# Antibody Fv against a MurR/RpiR family regulator: mutation notes

The target is a MurR/RpiR family transcriptional regulator from Corynebacterium; the sequence may be one domain of it.

Target sequence: MTDSAPLSAHITTRMPSLQPIEQRVAQAILEDMDFVLHATADQLAAKVGTSRTSVIRTAKALGYDGYQQLRVALTQEIAQRPTRRRVPIPPTSAA

Starting antibody Fv, heavy and light chains: VH: EVQLVESGGGLVQPGGSLRLSCAASGFTFSTSFMHWVRQAPGKGLEWVSAILGSLGFTYYADSVKGRFTISRDNSKNTLYLQMNSLRAEDTAVYYCARLGLIEGSDYVYIDVWGQGTLVTVSS VL: DIQMTQSPSSLSASVGDRVTITCQASQDIDNYLNWYQQKPGKAPKLLIYDASKLQTGVPSRFSGSGSGTDFTFTISSLQPEDIATYYCQQQNSEPLTFGQGTKVEIK

Computed backbone of the complex, before any changes:
């Protein structure tokens, strides 16, 4: 049980209010959450074709203190899924 | 080489329906942010609808909500606009458009436009 | 929705004249504003993004300025090929709304 909505539900609810570049970043997160679990802000920015600053701004627009806090929320959501063995999450790079 | 080609426009009576198609080529369609923009004869550009990326979040102008449906078929590289309950004010050239990103930045713009397809709603 | 209001709706000027078009947003859009040119019978073409940055291949007689809610587009010396309708468009939030356009003609 979490005190807040799962990240994926939160992103879906917020999508209409995000700026266009934030929507691209948020879509990339929803599209491949396993990638994001292991990606630095720079790596996600490269996947989207945007800047690291845009990734950090997206995390803030979603209500997190930055990309690392967003990844913590993602980790908690994946950890609550039934049945499959979880791959260990590497330490987060600086955002 | 990047192309968007609209089709499916024509003359229709008020209350009728049309389905517009937009064939995309020369780029990765499945993850692209796609838009419909229309222009009534002698009037300005009006944004109609958007479909975001492969996950398919959709948005509509208030003037078309409940009547129009944007969709995509990534296996056919095709964007659609299903237009129902058409009204005279829907008469316009409809453009298929791709929302591009200036690489390495947070700036977007419509970087590819189709040639347009004319929809005329007249009794 | 963010409304974009352009002024004037049309203008007529001589070759060589300085042309100025304004665009006002109904709320703060920072510098997330594009300017497009549409020539008769053609699809629109991007000229200016980020309020003031020239798209590659666009002549330097075109320029843009402003931030927040008030924006200006300028053609420093109007040329015959600049006969077109010009549109501002905000890209701050969906829906990506356009101004109503400014038709530019030669006297």
């Amino acid at each position: 049980m979490t005190d807040s909505a799962p990240l994926s539900a939160h992103i879906t609810t917020r999508m209409p209010s995000l700026q266009p570049i934030e929507q691209r970043v948020a879509q990339a997160i929803l599209e491949d959450m396993d990638f994001v679990l292991h990606a630095t802000a720079d790596q996600l920015a490269a996947k989207v074709g945007t800047s690291r600053t845009s990734v950090i701004r997206t995390a803030k627009a979603l209500g997190y203190d930055g990309y690392q806090q967003l990844r913590v929320a993602l980790t908690q959501e994946i950890a609550q899924r039934p049945t499959r063995r979880r791959v260990p999450i590497p330490p987060t790079s600086a955002a | 080489e990047v192309q968007l080609v609209e089709s499916g426009g024509g003359l229709v009576q008020p209350g009728g329906s049309l389905r517009l198609s937009c064939a995309a080529s020369g780029f990765t369609f499945s993850t692209s942010f796609m838009h419909w923009v229309r222009q009534a004869p002698g009037k300005g550009l009006e944004w109609v609808s958007a479909i975001l990326g492969s996950l398919g979040f959709t948005y509509y102008a208030d003037s078309v909500k409940g009547r129009f449906t944007i969709s995509r078929d990534n296996s056919k590289n095709t964007l659609y606009l299903q237009m129902n309950s058409l009204r005279a004010e829907d008469t316009a050239v409809y453009y298929c458009a791709r929302l591009g990103l200036i690489e390495g930045s947070d700036y977007v713009y419509i970087d590819v436009w189709g040639q347009g397809t004319l929809v005329t709603v007249s009794s | 929705d963010i409304q974009m209001t352009q002024s004037p709706s049309s203008l007529s000027a001589s070759v060589g004249d300085r042309v100025t078009i304004t665009c006002q947003a109904s709320q703060d859009i920072d510098n997330y504003l594009n300017w497009y040119q549409q020539k008769p019978g053609k699809a629109p073409k991007l000229l200016i993004y980020d309020a003031s940055k020239l798209q590659t291949g666009v002549p330097s007689r075109f320029s843009g300025s402003g931030s927040g809610t008030d924006f200006t587009f300028t053609i420093s010396s109007l040329q015959p090929e600049d006969i077109a309708t010009y549109y501002c468009q905000q890209q701050n939030s969906e829906p990506l709304t356009f101004g109503q356009g400014t038709k530019v003609e030669i006297k």

Residues are numbered sequentially along each chain. All structures and effects here were computed from models and interface scores; nothing was measured in an experiment.

## 1. Heavy-chain Leu52 to Gln

The first candidate carried one mutation in CDR-H2, heavy-chain Leu52 to Gln. It was predicted to bind far more weakly than the starting antibody, which stayed the working design. Leu52 had rested against target Gln23, a hydrophobic side chain on the aliphatic part of a polar one. With Gln in its place, the model no longer settled on a reliable placement of the antibody, so no new contacts can be described. Gln is close to Leu in size but polar, so the likeliest reason is that this spot needed a greasy side chain.

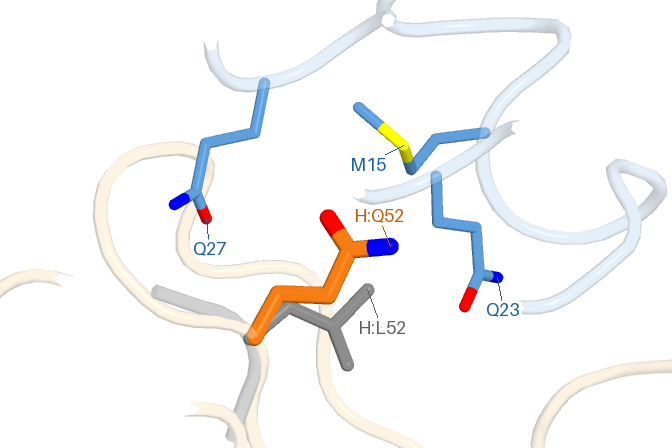
Heavy-chain Leu52 to Gln laid onto the earlier design's pose, near target Met15, Gln23 and Gln27; the old side chain is gray, the new one orange and the target blue. In every panel, a dashed line is a polar contact in that particular model; the text follows the consensus of the predictions, so the two can differ.

## 2. Heavy-chain Leu101 to Trp

Next came heavy-chain Leu101 to Trp, in the CDR-H3 loop. The prediction was again for far weaker binding, and the mutation was dropped. In the working design, Leu101 sat among target Ile21, Arg24, Gly49 and Thr50, touching both a helix and the loop beside it. The interface could not be modelled with confidence once Trp was there. Trp is much bulkier than Leu, and a side chain with target residues on several sides probably had little room to grow.

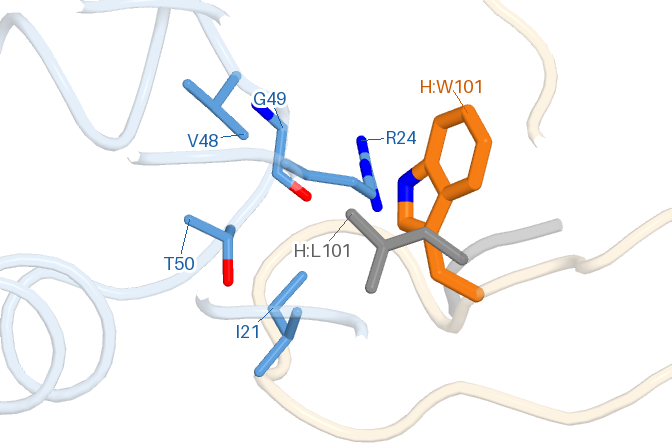
Heavy-chain Leu101 to Trp, with target Ile21, Arg24, Val48, Gly49 and Thr50.

## 3. Heavy-chain Leu52 to Glu and Ser105 to Phe

This candidate paired two heavy-chain mutations, Leu52 to Glu in CDR-H2 and Ser105 to Phe in CDR-H3. Together they were predicted to weaken binding greatly, and the working design was unchanged. Leu52 had its contact with target Gln23, while Ser105 gave a hydrogen bond from its backbone to target Thr50. Neither contact could be traced in the new model, which was too uncertain to read. A charged side chain at 52 may have been as unsuitable as the polar Gln before it, but the pair was tested only together, so the share of each mutation is unknown.

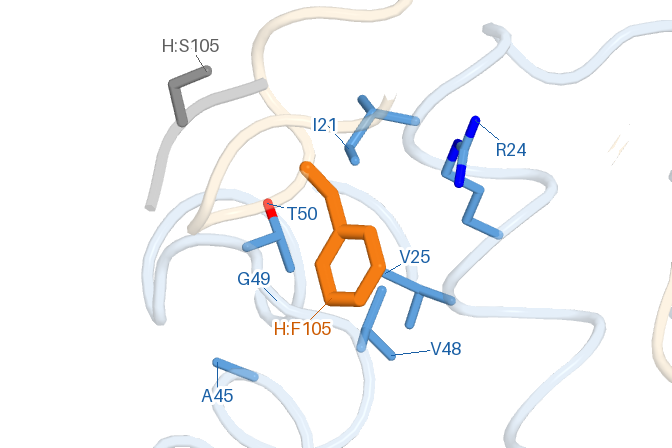
Heavy-chain Ser105 to Phe laid onto the earlier design's pose, near target Ile21, Arg24, Val25, Ala45, Val48, Gly49 and Thr50.

## 4. Heavy-chain Gly53 to Thr and Phe57 to Leu

Two CDR-H2 mutations were combined here, heavy-chain Gly53 to Thr and Phe57 to Leu. Much weaker binding was predicted, and neither was kept. Gly53 had offered a backbone hydrogen bond to target Gln27, and Phe57 had covered target Thr12, Met15 and Leu30. The model lost its confident arrangement of the two proteins. Thr adds bulk where there was no side chain, and Leu gives up an aromatic ring; either change could have hurt, and this candidate cannot separate them.

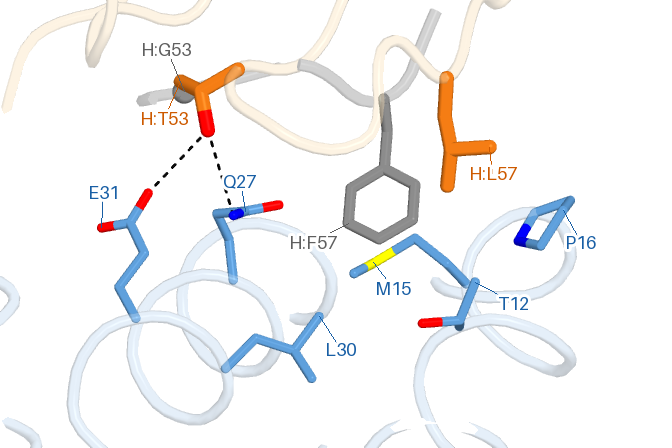
Heavy-chain Phe57 to Leu and Gly53 to Thr, with target Thr12, Met15, Pro16, Gln27, Leu30 and Glu31.

## 5. Heavy-chain Phe33 to Gly

The mutation was heavy-chain Phe33 to Gly, in CDR-H1. Binding was predicted to be far weaker, and the working design stood. Phe33 had lain across target Gln23, Arg24 and Gln27, three neighbors on one helix. Gly has no side chain with which to cover them, and the model gave no dependable binding mode. Losing the whole aromatic surface is the probable cause.

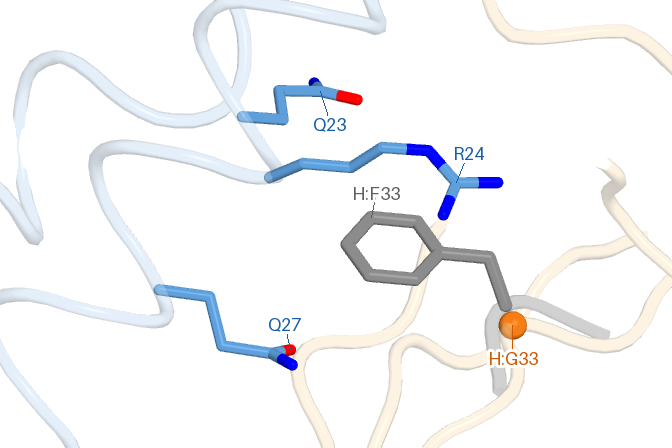
Heavy-chain Phe33 to Gly laid onto the earlier design's pose, near target Gln23, Arg24 and Gln27.

## 6. Heavy-chain Leu101 to Gln

CDR-H3 position 101 was mutated again, this time from Leu to Gln. This too was predicted to bind far more weakly, and Leu101 remained. The same neighbors were at stake: target Ile21, Arg24, Gly49 and Thr50. Gln avoids the bulk of Trp but brings polarity, and the modelled complex still fell apart. Taken together, the two candidates suggest that this site wanted a side chain both hydrophobic and moderate in size.

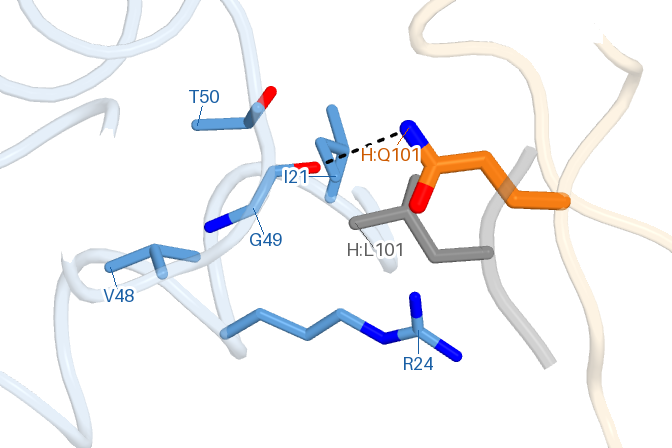
Heavy-chain Leu101 to Gln, with target Ile21, Arg24, Val48, Gly49 and Thr50.

## 7. Heavy-chain Phe33 to Leu and Leu99 to Trp

Here heavy-chain Phe33 to Leu, in CDR-H1, was joined to Leu99 to Trp, in CDR-H3. The pair was predicted to bind much more weakly and was not carried forward. Phe33 had its contacts with target Gln23, Arg24 and Gln27; Leu99 contributed a backbone hydrogen bond to target Arg24. No trustworthy pose remained in which to follow either one. Leu keeps the hydrophobic character of Phe without its ring, and Trp adds bulk at 99, but the result does not show which mattered more.

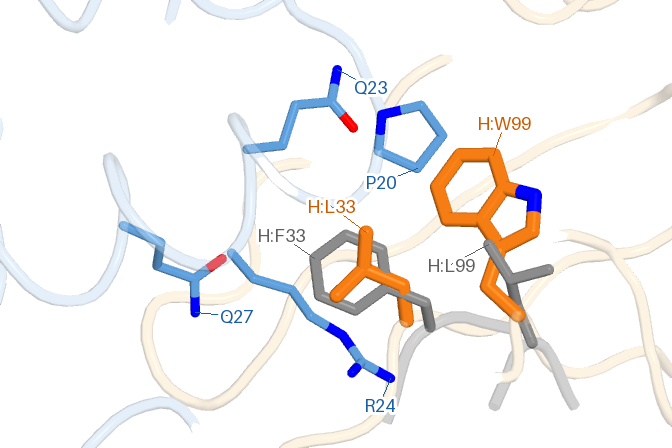
Heavy-chain Phe33 to Leu and Leu99 to Trp, with target Pro20, Gln23, Arg24 and Gln27.

## 8. Heavy-chain Leu55 to Gly

In CDR-H2, heavy-chain Leu55 was mutated to Gly. The candidate was predicted to bind far more weakly, leaving the working design as it was. Leu55 had touched target Gln27, Leu30 and Glu31, with Leu30 the natural hydrophobic partner. Gly removes that side chain entirely, and the predicted placement became unreliable. The loss of hydrophobic contact with Leu30 is a reasonable explanation.

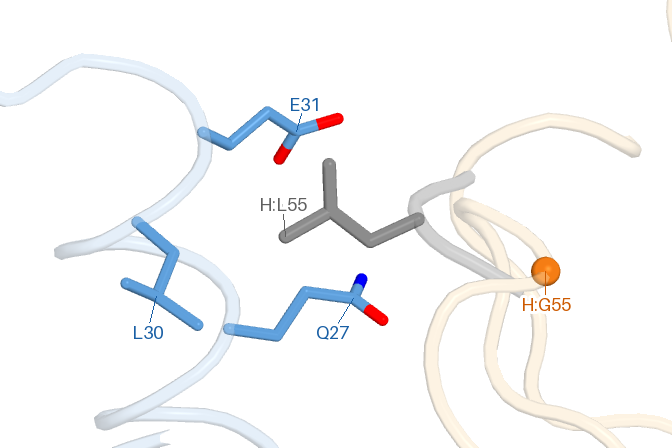
Heavy-chain Leu55 to Gly laid onto the earlier design's pose, near target Gln27, Leu30 and Glu31.

## 9. Light-chain Asn92 to Gly

This candidate changed the light chain, with Asn92 to Gly in CDR-L3. Its predicted binding was far weaker, so Asn92 was retained. Asn92 had made a hydrogen bond to target Gln19, in the loop just before the helix that carries Gln23. Gly has no side chain to replace that contact, and the model could not place the complex confidently. The missing polar contact probably contributed, though one hydrogen bond seems a small thing to account for so large a drop.

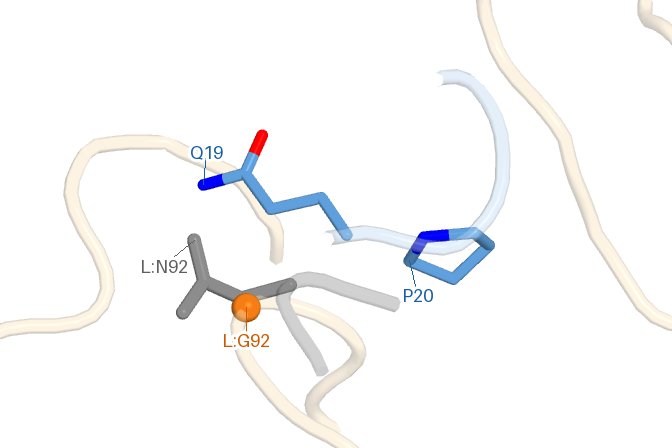
Light-chain Asn92 to Gly, with target Gln19 and Pro20.

## 10. Heavy-chain Phe33 to Met

Position 33 in CDR-H1 was mutated once more, from Phe to Met on its own. Far weaker binding was predicted, and Phe33 stayed. Met is hydrophobic and fairly large, yet the contacts with target Gln23, Arg24 and Gln27 could not be recovered in any confident model. Since size and greasiness were largely preserved, the aromatic ring itself appears to have mattered at this position.

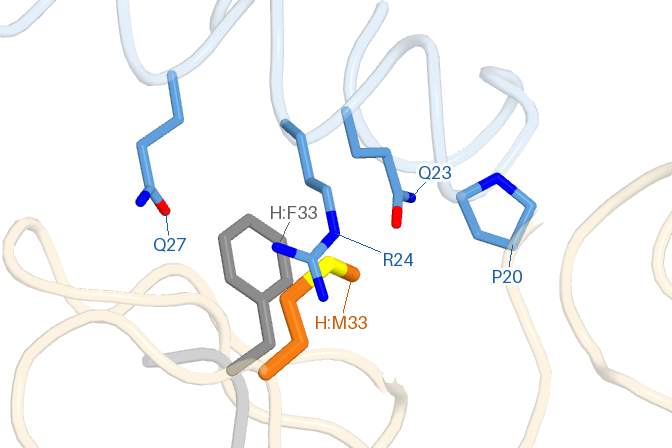
Heavy-chain Phe33 to Met, with target Pro20, Gln23, Arg24 and Gln27.

## 11. Light-chain Glu94 to His

The mutation was light-chain Glu94 to His, in CDR-L3. It was predicted to bind more tightly, and it became part of the working design. Glu94 had been only marginally in contact with target Gln23. His94 made a hydrogen bond to Gln23 and also lay against target Pro20. Elsewhere, heavy-chain Thr31 and Ser54 each gained a backbone hydrogen bond to target Gln27, while heavy-chain Phe57 lost its contact with target Leu30. An aromatic side chain that can also hydrogen bond plausibly suited a patch made of a proline and a glutamine.

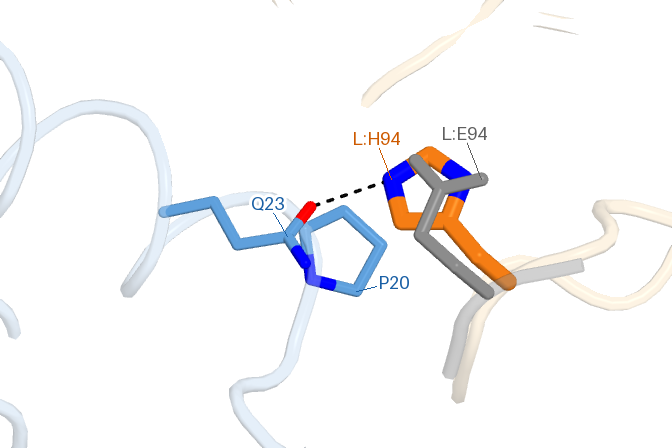
Light-chain Glu94 to His, with target Pro20 and Gln23.

## 12. Heavy-chain Ser105 to Pro

With His94 in place, heavy-chain Ser105 in CDR-H3 was mutated to Pro. The prediction was for much weaker binding, and the mutation was rejected. Ser105 served the interface through its backbone, which was hydrogen bonded to target Thr50. With Pro there, the model offered no clear binding mode. Pro is rigid and restricts the backbone, which may be a poor match for a loop position whose backbone does the work.

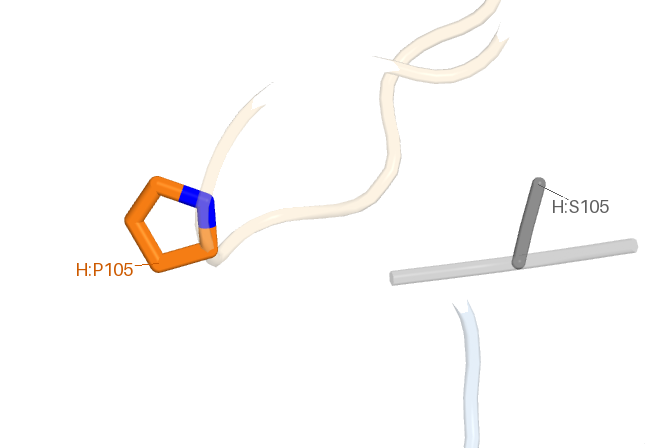
Heavy-chain Ser105 to Pro laid onto the earlier design's pose, with no target residue close enough to be drawn.

## 13. Heavy-chain Leu52 to Phe and Gly104 to Ser

Two heavy-chain mutations came together, Leu52 to Phe in CDR-H2 and Gly104 to Ser in CDR-H3. They were predicted to bind far more weakly as a pair, and both were discarded. In the working design Leu52 now touched target Met15 as well as Gln23, and Gly104 shared a backbone-to-backbone hydrogen bond with target Gly49. Neither could be located with confidence afterward. Phe is hydrophobic but larger than Leu, and Ser adds a side chain where Gly had none; extra bulk is a possible fault in both, with no way to divide the blame.

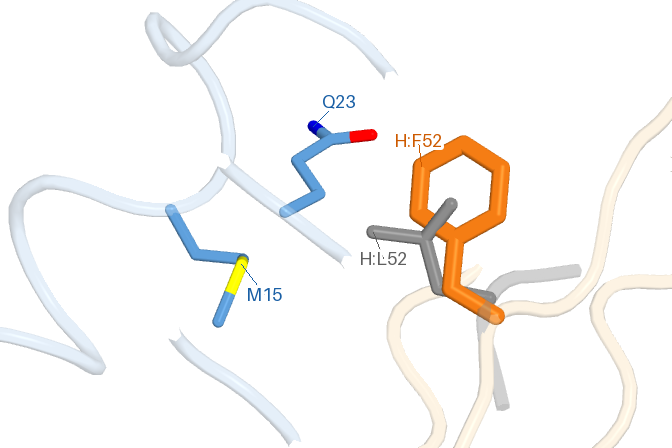
Heavy-chain Leu52 to Phe laid onto the earlier design's pose, near target Met15 and Gln23.

## 14. Light-chain His94 to Leu

The newly introduced light-chain His94, in CDR-L3, was mutated to Leu. Binding was predicted to be far weaker, and His94 was kept. Leu could in principle still cover target Pro20, but it cannot form the side-chain hydrogen bond that His94 made to target Gln23. The modelled complex lost its definition. Hydrophobic character alone was apparently not enough here.

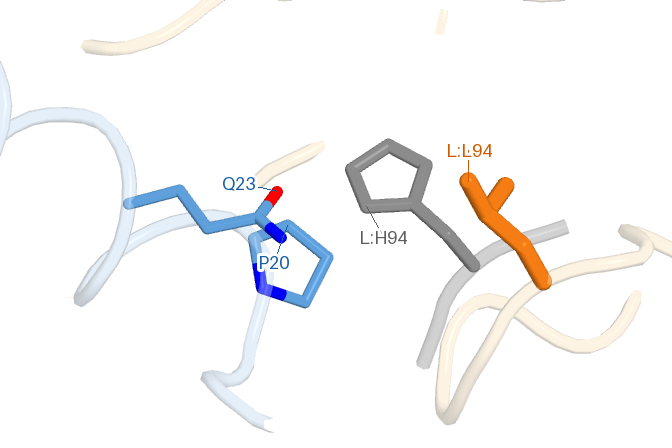
Light-chain His94 to Leu laid onto the earlier design's pose, near target Pro20 and Gln23.

## 15. Light-chain Gln91 to Val and Asn92 to Arg

Two neighboring CDR-L3 mutations were made in the light chain, Gln91 to Val and Asn92 to Arg. This candidate was predicted to bind more tightly, and both mutations entered the working design. Residue 91 was at the edge of contact with target Pro20 before and after. At 92, the hydrogen bond from Asn to target Gln19 gave way to contact between the longer Arg side chain and the same residue. Heavy-chain Ser54 also lost its backbone hydrogen bond to target Gln27. These contacts do not clearly explain the gain, and it cannot be assigned to either mutation.

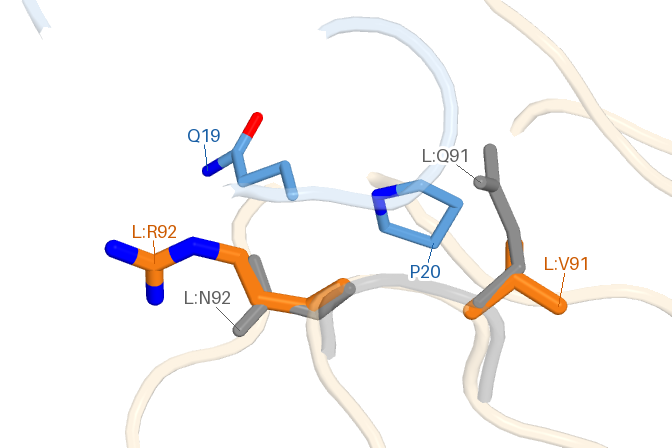
Light-chain Asn92 to Arg and Gln91 to Val, with target Gln19 and Pro20.

## 16. Heavy-chain Ser54 to Leu

The mutation was heavy-chain Ser54 to Leu, in CDR-H2. It was predicted to bind more tightly, and the working design took it up. Ser54 had made a hydrogen bond to target Glu31. Leu54 gave that up, but it lay against target Gln27 and Leu30, and its backbone was hydrogen bonded to Gln27. Heavy-chain Tyr59 also gained a side-chain hydrogen bond to the backbone of target Pro16. New hydrophobic contact with Leu30 probably outweighed the lost polar one.

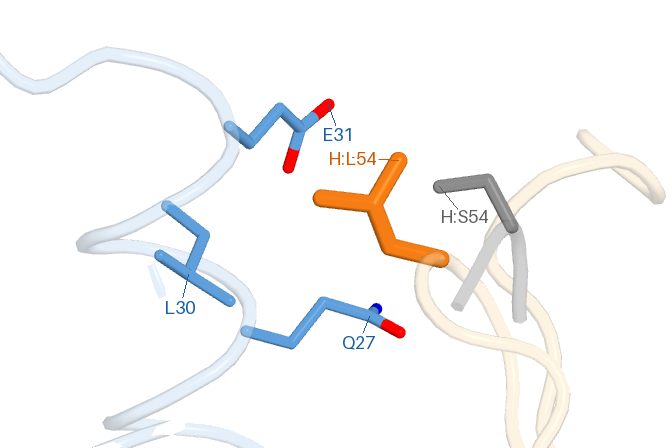
Heavy-chain Ser54 to Leu, with target Gln27, Leu30 and Glu31.

## Final design

The last working design was the best overall. It combined heavy-chain Ser54 to Leu with light-chain Gln91 to Val, Asn92 to Arg and Glu94 to His, and was predicted to bind far more tightly than the starting antibody, with a confidently modelled interface.

Final antibody Fv, heavy and light chains: VH: EVQLVESGGGLVQPGGSLRLSCAASGFTFSTSFMHWVRQAPGKGLEWVSAILGLLGFTYYADSVKGRFTISRDNSKNTLYLQMNSLRAEDTAVYYCARLGLIEGSDYVYIDVWGQGTLVTVSS VL: DIQMTQSPSSLSASVGDRVTITCQASQDIDNYLNWYQQKPGKAPKLLIYDASKLQTGVPSRFSGSGSGTDFTFTISSLQPEDIATYYCQQVRSHPLTFGQGTKVEIK

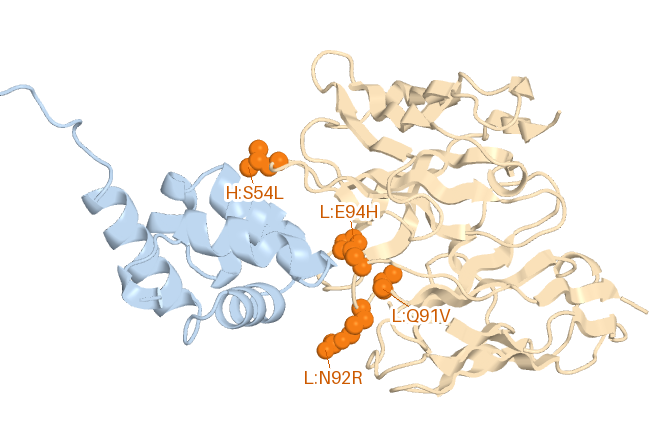
The whole final complex, with the target in pale blue, the binder in pale orange and the side chains that differ from the start as orange spheres.

## What this target wants from a binder

The predictions favor a heavy chain that covers the target's helical surface with well-sized hydrophobic side chains. At heavy-chain 33, an aromatic Phe over target Gln23, Arg24 and Gln27 is favored; Gly and Met each failed alone, and Leu failed alongside another mutation. At 52, Leu is favored near Met15 and Gln23. Gln was unsuitable there by itself, while Glu and Phe were tried only in pairs. Leu55 and Leu54 both reach Leu30, and a hydrophobic residue is favored at each.

CDR-H3 calls for a medium-sized hydrophobic residue at 101, since both the larger Trp and the polar Gln were predicted to be harmful. Nearby, the backbones of Gly104 and Ser105 meet target Gly49 and Thr50. Pro at 105 is best avoided; Phe at 105 and Ser at 104 are doubtful, as each was tested only with a second mutation. The same caution applies to Thr at 53, Leu at 57 and Trp at 99. Asp106 forms a salt bridge with target Arg57, a sensible pairing of opposite charges that no candidate tested.

On the light chain, the predictions favor His at 94, where it can hydrogen bond to target Gln23; Glu made little contact and Leu failed. At 92, Gly is best avoided, while Arg was accepted together with Val at 91, so the value of either alone remains open.